Mutating a minibinder against a VapC family toxin

Target, a type II toxin-antitoxin system VapC family toxin: MTLLLDTHVALWAITGDATLGVEFLDRLRHDPDVFLSPVSLWEITIKQQAGKLSGPPDLAERVRDMGFRELPVTHDHAITAGRLPPHHRDPFDRMLVAQAITENLTLATRDASIPLYEVDVLKV

Starting binder, 75 residues in four helices: SDLEEEAERFESNMRNFGFTDDAIELFAEMYLAYFGDNGDYTEDEFVDYLKDEMGYSENEAQFLYDFMMAIVDSQ

Predicted complex (target, then binder):
């Protein structure tokens, strides 16, 4: 199973948050098939500038450099995101779902609203 | 101009985060349309612009606007 991380999972991974569990954290460190989207890096930057996320000023860069595989956002991903059913309006979540669907990836998330889409989910 | 400089910064940020050139072109065109000389759009007027001029559905246009504005608001 090939994973795409949502933004919260990526942040919990860099902080070593115990709520993910030691087995999942160990997988993230050693599994070569874990993807990270620039959408998550962008969301981190936005939250820091709004004062809603504490951390070093280079947090987004540190997350980028954790060794996850990059998943570039394409035009087709953006259009697919716009075509999703309107279960919620968060454009970052919609883009991540669209990327997971388009690239046939499993989205690792704790958000209860994501399974409403026709996307493979790993609940963490 | 200030608009052109802001659009270039918007594009550079997207490129630095790893967006492909085709995605950047889409959002940069929207940025210039929204903030350009014709740019007294409300949200609803710009969503209508995206539907009428670019052929998007209501849901597609709303998403594209929301995503562009989330990026803009971070700058």
């Amino acid at each position: 199973m090939t994973l795409l991380l949502d933004t919260h999972v990526a942040l919990w991974a860099i902080t070593g948050d115990a709520t993910l569990g030691v087995e999942f954290l160990d997988r993230l460190r050693h599994d070569p098939d874990v993807f990270l989207s620039p959408v998550s890096l962008w969301e981190i930057t936005i939250k820091q500038q709004a004062g809603k996320l504490s951390g070093p000023p280079d947090l987004a860069e540190r997350v980028r450099d954790m060794g996850f595989r990059e998943l570039p956002v394409t035009h087709d991903h953006a259009i697919t995101a716009g075509r999703l059913p309107p279960h919620h309006r968060d454009p970052f979540d919609r883009m991540l779902v669209a990327q997971a669907i388009t690239e046939n990836l499993t989205l690792a998330t704790r958000d209860a609203s994501i399974p409403l889409y026709e996307v493979d989910v790993l609940k963490v | 101009s200030d608009l052109e400089e802001e659009a270039e910064r918007f594009e550079s940020n997207m490129r630095n985060f790893g967006f492909t050139d085709d995605a950047i072109e889409l959002f940069a065109e929207m940025y210039l349309a929204y903030f350009g000389d014709n740019g007294d759009y409300t949200e609803d007027e710009f969503v209508d612009y995206l539907k009428d001029e670019m052929g998007y559905s209501e849901n597609e246009a709303q998403f594209l606007y929301d995503f562009m504005m989330a990026i803009v608001d971070s700058q």

The site has a hydrophobic core with polar edges. Target W42 meets binder helices 1 and 4, while binder F63 sits in a pocket lined by target A78, A81, G82, P91, R94 and M95. At the edges, the target offers backbone hydrogen bonds at V73, H75, G82 and L84, and positive charges at R83 and R89.

All structures and changes in binding here are computer predictions, not measurements. Each mutant is compared with the parent sequence, the best design so far, and mutated positions always belong to the binder.

Mutant 1 has F to I at position 17, Q to E at 62, F to M at 67 and V to E at 72. Binder F17 touches target L41 and W42, Q62 touches target R89, and F67 touches target P91, F92 and M95; V72 has no steady partner. The modelled interaction gets stronger, and this becomes the parent sequence. I17 keeps only target W42, E62 leaves target R89, and M67 lies against target W42 and P91. Binder G18 gains a backbone hydrogen bond to target V73. Flexible methionine may fit better beside the tryptophan, but no mutation is isolated.

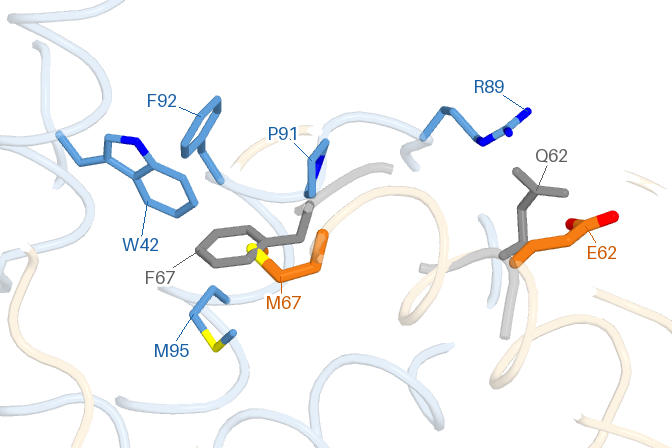
F to M at 67 and Q to E at 62, with old side chains gray, new ones orange, and target W42, R89, P91, F92 and M95 blue. Throughout, dashed lines are the polar contacts of just the one model drawn; a bond that most other predictions lack is treated as absent in the text.

Mutant 2 has E to Y at position 43, currently without a steady contact, and F to I at 63, the pocket residue. The modelled interaction gets much weaker, and the parent stays. No reliable complex is predicted, possibly because short, branched isoleucine cannot fill the ring's space.

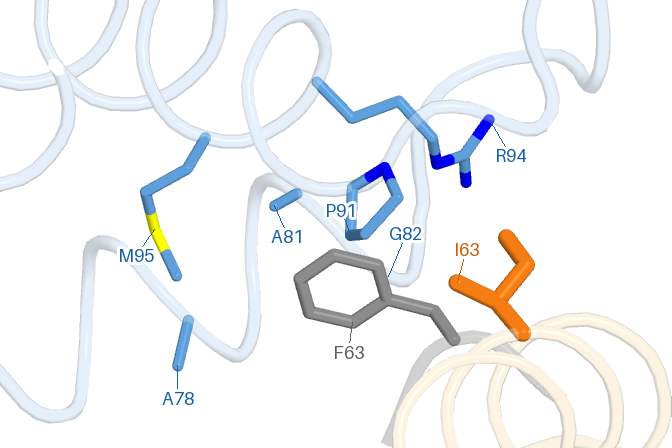
F to I at 63, overlaid on the parent pose among target A78, A81, G82, P91, R94 and M95.

Mutant 3 has Y to F at position 31, K to M at 51 and M to F at 69, none of which holds the target. A much weaker modelled interaction rules it out. The binder's placement is uncertain, and contacts do not explain the loss.

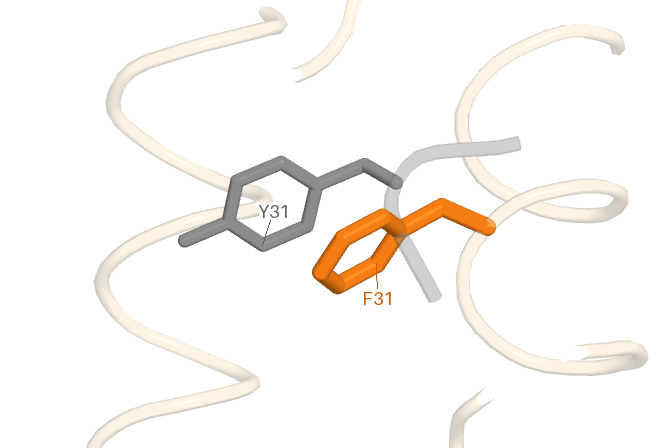
Y to F at 31 on the parent pose, with no target residue nearby.

Mutant 4 has D to A at position 48 and M to K at 54, both in helix 3 and off the interface. The modelled interaction becomes much stronger, and both are carried forward. Neither new residue reaches the target. Alanine's helix preference or the binder's reduced negative charge might help indirectly.

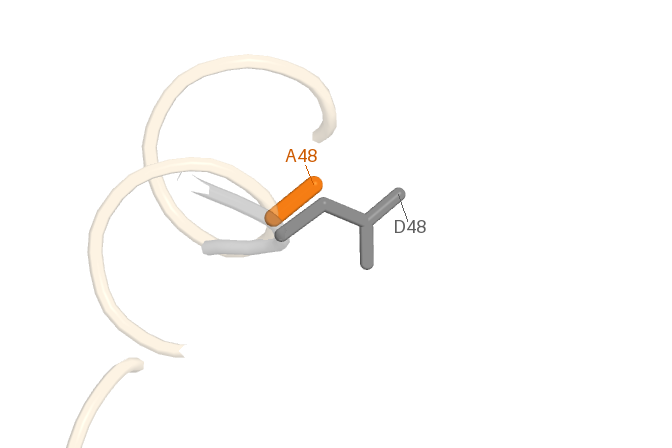
D to A at 48, with no target residue close enough to draw.

Mutant 5 has F to G at position 19, E to D at 60, F to L at 63 and M to F at 67. F19 rests on target W42 and V73, E60 forms a salt bridge with target R83, F63 fills the pocket, and M67 meets target W42, P91 and M95. The modelled interaction weakens sharply, so the set is dropped. No dependable pose emerges; losing the rings at 19 and 63 plausibly leaves cavities.

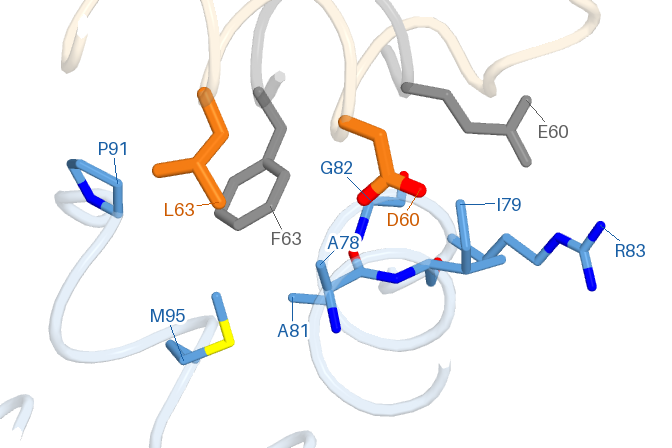
F to L at 63 and E to D at 60 on the parent pose, near target A78, G82, R83, P91 and M95.

Mutant 6 has G to F at position 18, whose backbone bonds to target V73, and F to I at 63 in the pocket. It is much weaker in the model, and the parent is retained. The binding geometry is unresolved. Isoleucine at 63 is again suspect, though the loop may also need glycine's backbone freedom.

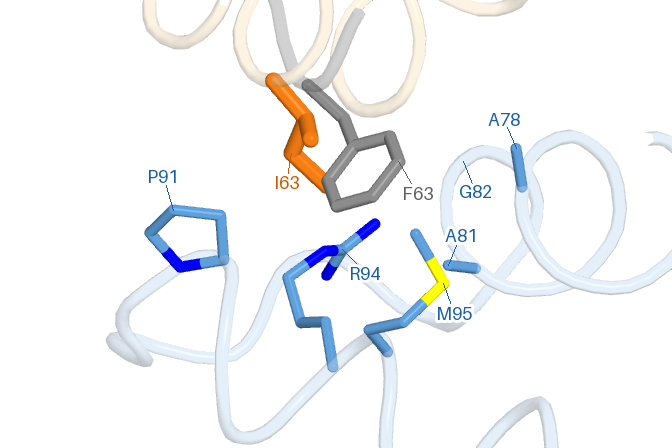
F to I at 63 on the parent pose, beside target A78, A81, G82, P91, R94 and M95.

Mutant 7 has only D to E at position 21, a helix 2 residue with no lasting target contact. The modelled interaction strengthens, giving a new parent sequence. E21 makes no steady contact either, so the gain may reflect glutamate's greater helix propensity next to the binding loop.

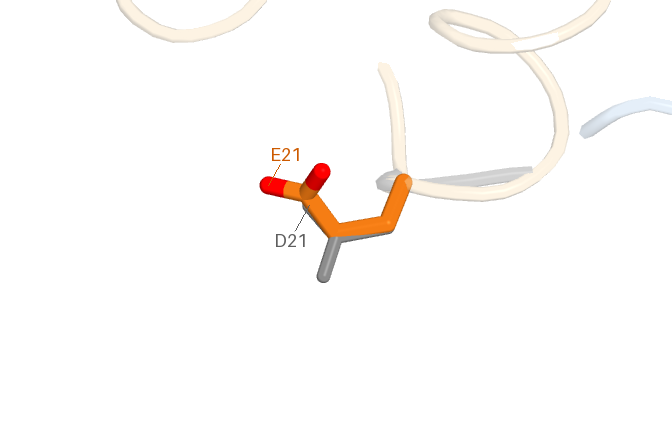
D to E at 21, with no target residue in range.

Mutant 8 has I to V at position 17, D to P at 22, E to R at 60 and A to M at 70. I17 and A70 touch target W42, D22 bonds to the backbone of target H75, and E60 pairs with target R83. The modelled interaction is far weaker, and none is kept. The pose is unreliable, but proline lacks aspartate's hydrogen-bonding side chain, and arginine would probably repel target R83.

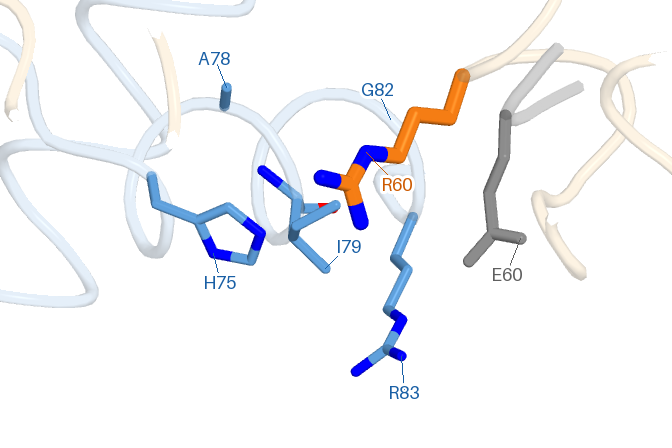
E to R at 60 on the parent pose, near target H75, A78, I79, G82 and R83.

Mutant 9 has N to G at position 38, a loop residue off the interface. The modelled interaction is essentially unchanged, so the parent stands. G38 also finds no target partner, consistent with a tolerant position.

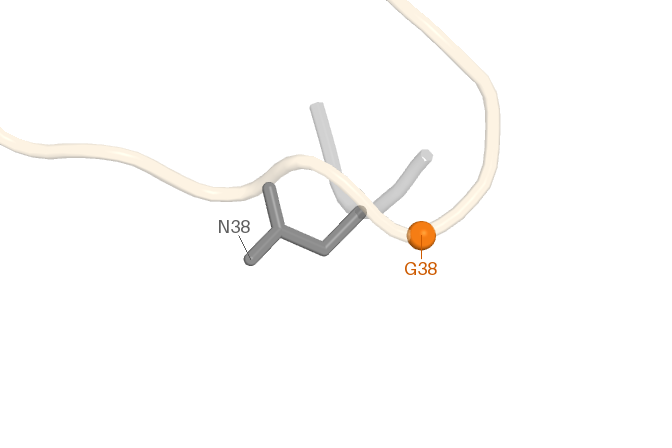
N to G at 38, with no target residue nearby.

Mutant 10 has Y to F at position 31, D to E at 44 and D to E at 52, all without steady target contacts. The modelled interaction gets stronger, and all three join the parent sequence. They remain off the interface, but binder F10 and M14 now reach target W42, and I17 reaches target L41. Binder A70 and S74 lose target W42, and F63 loses target A78. The helices may have settled differently. Evidently F31, also present in mutant 3, can be tolerated.

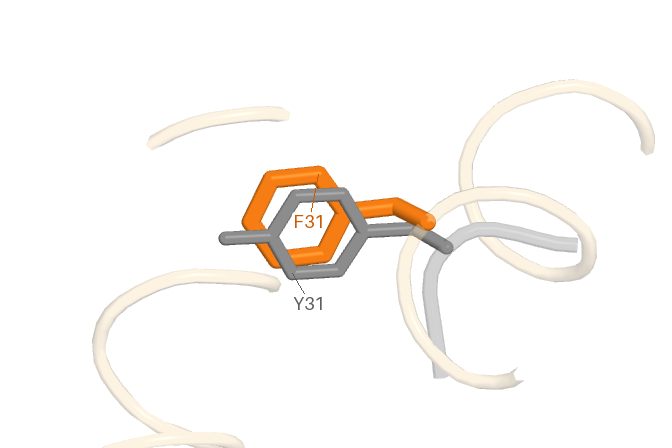
Y to F at 31, with the old binder laid onto the new pose and no target residue nearby.

Mutant 11 has I to L at position 17, F to M at 19 and F to L at 27. I17 contacts target L41 and W42, F19 covers target P38, V39, W42 and V73, and F27 meets target A78 and M95. The result is a much weaker modelled interaction, and the mutant is set aside. Its docking is uncertain. All three replacements are hydrophobic, which suggests that shape matters too.

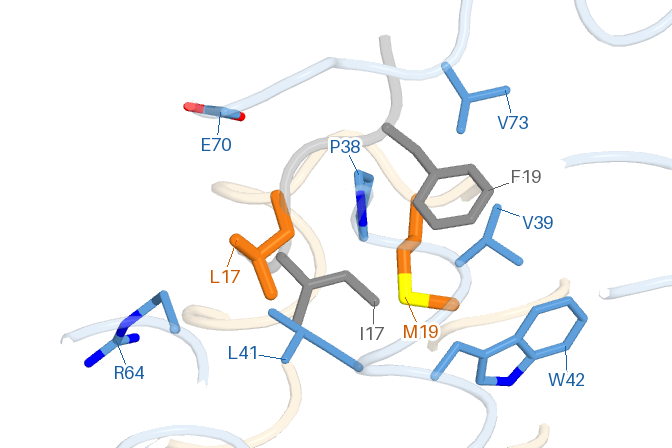
I to L at 17 and F to M at 19, near target P38, V39, L41, W42 and V73.

Mutant 12 has T to L at position 20, A to H at 23 and Y to V at 56. T20 hydrogen bonds to the backbone of target V73 and, like A23, touches target T74; Y56 only grazes target I79. The modelled interaction weakens greatly, leaving the parent in place. No trustworthy pose results. Losing the threonine hydroxyl and crowding position 23 are both plausible causes.

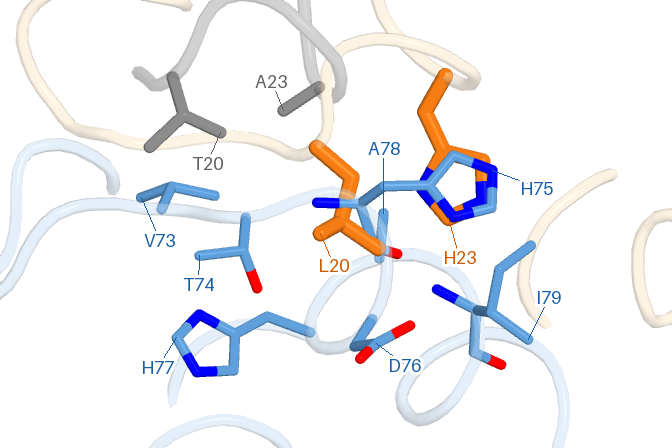
T to L at 20 and A to H at 23 on the parent pose, along target V73 through I79.

Mutant 13 has E to D at position 6, I to M at 17, A to V at 23 and S to T at 57. Only I17, on target L41 and W42, and A23, on target T74, make steady contacts. In the model the interaction is much weaker, and the set is discarded. The new contacts cannot be read reliably, but as in mutant 12, position 23 may lack room for a larger residue.

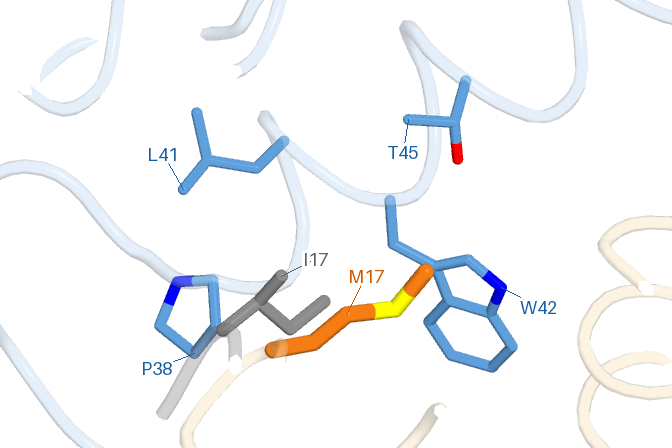
I to M at 17, beside target P38, L41, W42 and T45.

Mutant 14 has A to T at position 28, D to I at 37, K to Q at 51 and M to F at 67. Of these, only M67 touches the target, at W42, P91 and F92. The modelled interaction gets much weaker, so the parent stays. F67 trades target F92 for M95. Despite some contacts gained elsewhere, binder F10 and M14 lose target W42, and I17 loses target L41. The rigid ring may displace helix 1, although the other mutations could contribute.

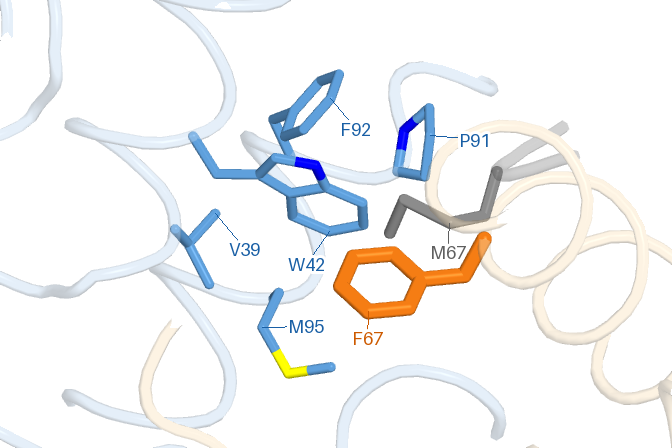
M to F at 67, among target V39, W42, P91, F92 and M95.

Mutant 15 has F to Y at position 63, in the pocket, and I to A at 71, which leans on target W42. The pair greatly weakens the modelled interaction and is not kept. With no reliable pose, the likely costs are a hydroxyl buried in a mostly nonpolar pocket and less cover for the tryptophan.

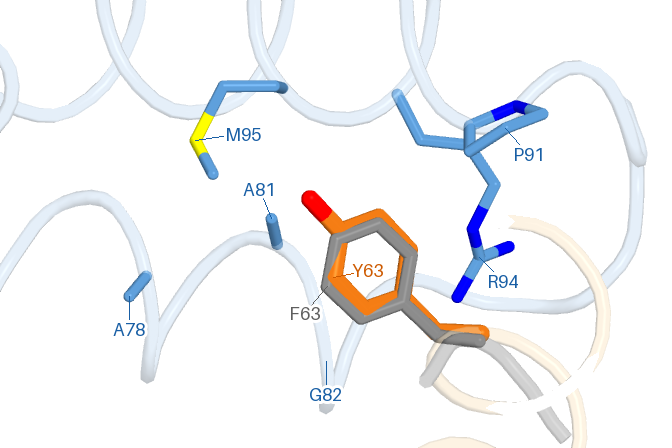
F to Y at 63, among target A78, A81, G82, P91, R94 and M95.

Mutant 16 has G to S at position 18, F to V at 19, D to P at 22 and L to I at 26. G18 and F19 hold target V73, F19 also meets target P38, V39 and W42, and D22 and L26 hold target H75. The modelled interaction comes out far weaker, and the parent is unchanged. Placement is ambiguous, perhaps because the segment that follows the target backbone is distorted.

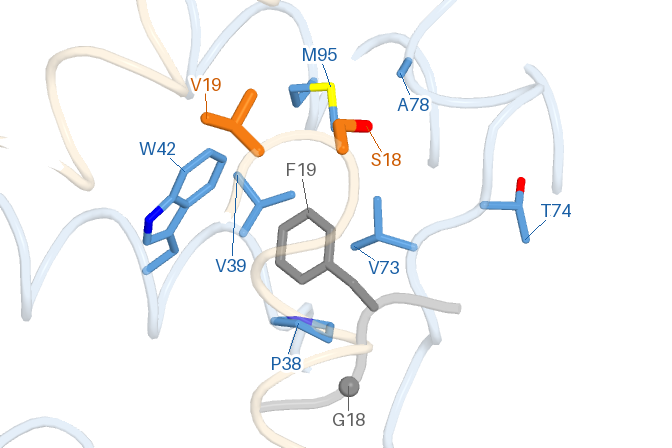
F to V at 19 and G to S at 18 on the parent pose, near target P38, V39, W42 and V73.

Mutant 17 has F to V at position 63, in the pocket, and M to V at 67, which spans target W42, P91 and F92. Modelled binding is much weaker, and both are dropped. The complex is poorly defined. Valine probably reaches too little of either surface, and it is also a poor helix former.

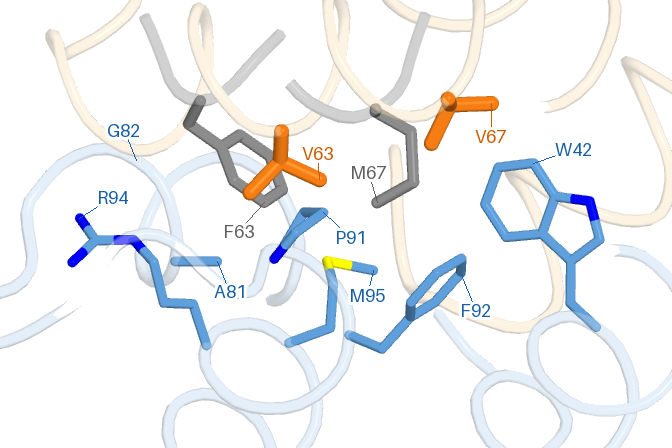
F to V at 63 and M to V at 67 on the parent pose, near target W42, A81, P91, F92 and M95.

Mutant 18 has D to T at position 2, S to N at 12, N to F at 13 and N to G at 38, none in steady contact in the parent. The modelled interaction gets stronger, and all four are kept. F13 lies against target W42 and T45, and the backbone of binder N16 gains a hydrogen bond to target R64. The added ring is the likeliest cause, since the other three make no contact and G38 alone is neutral, but it is not tested separately.

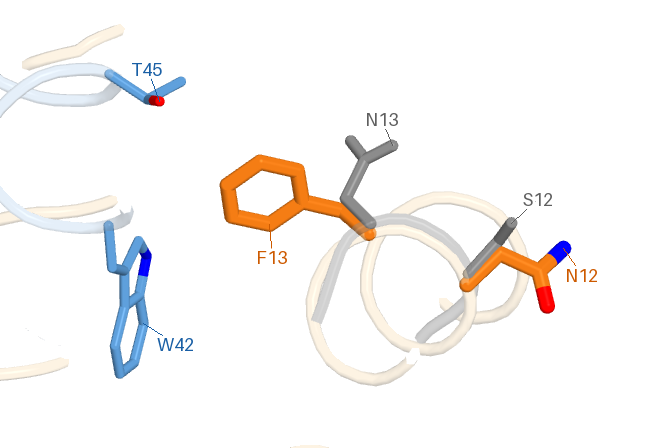
N to F at 13 and S to N at 12, beside target W42 and T45.

Mutant 18 is the best design overall, with a confidently predicted interface and a much stronger modelled interaction than the start.

Final sequence: STLEEEAERFENFMRNIGFTEDAIELFAEMFLAYFGDGGDYTEEEFVAYLKEEKGYSENEAEFLYDMMMAIEDSQ

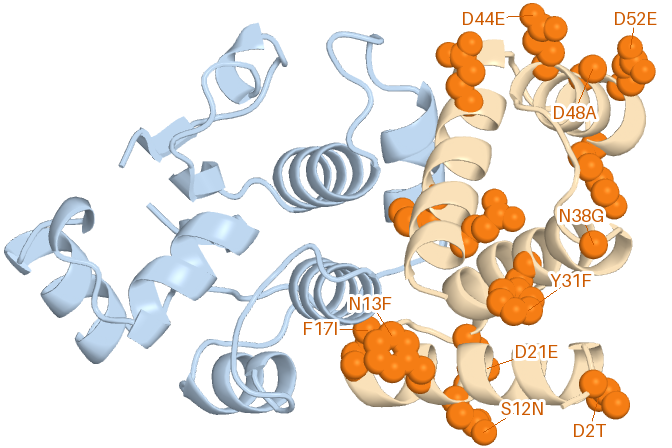
The final complex, with the target pale blue, the binder pale orange and side chains that differ from the start as orange spheres.

The predictions favor a binder that surrounds target W42 with hydrophobic side chains: rings at 10, 13, 19 and 27, isoleucines at 17 and 71, and methionines at 14 and 67. They favor phenylalanine at 63 for the pocket by target G82, P91 and M95. Every mutant carrying I, L, V or Y there is predicted to be much weaker, though always alongside other mutations.

Along target V73 to H75, the favored binder keeps G18, the hydrogen-bonding T20 and D22, and a small A23. Acidic E60 faces target R83, while E43 and D66 face target R89. The predictions argue against shrinking the aromatic anchors, crowding or stiffening the stretch from 18 to 23, and putting positive charge at 60. Away from the interface, they tend to favor helix-friendly alanine or glutamate over aspartate.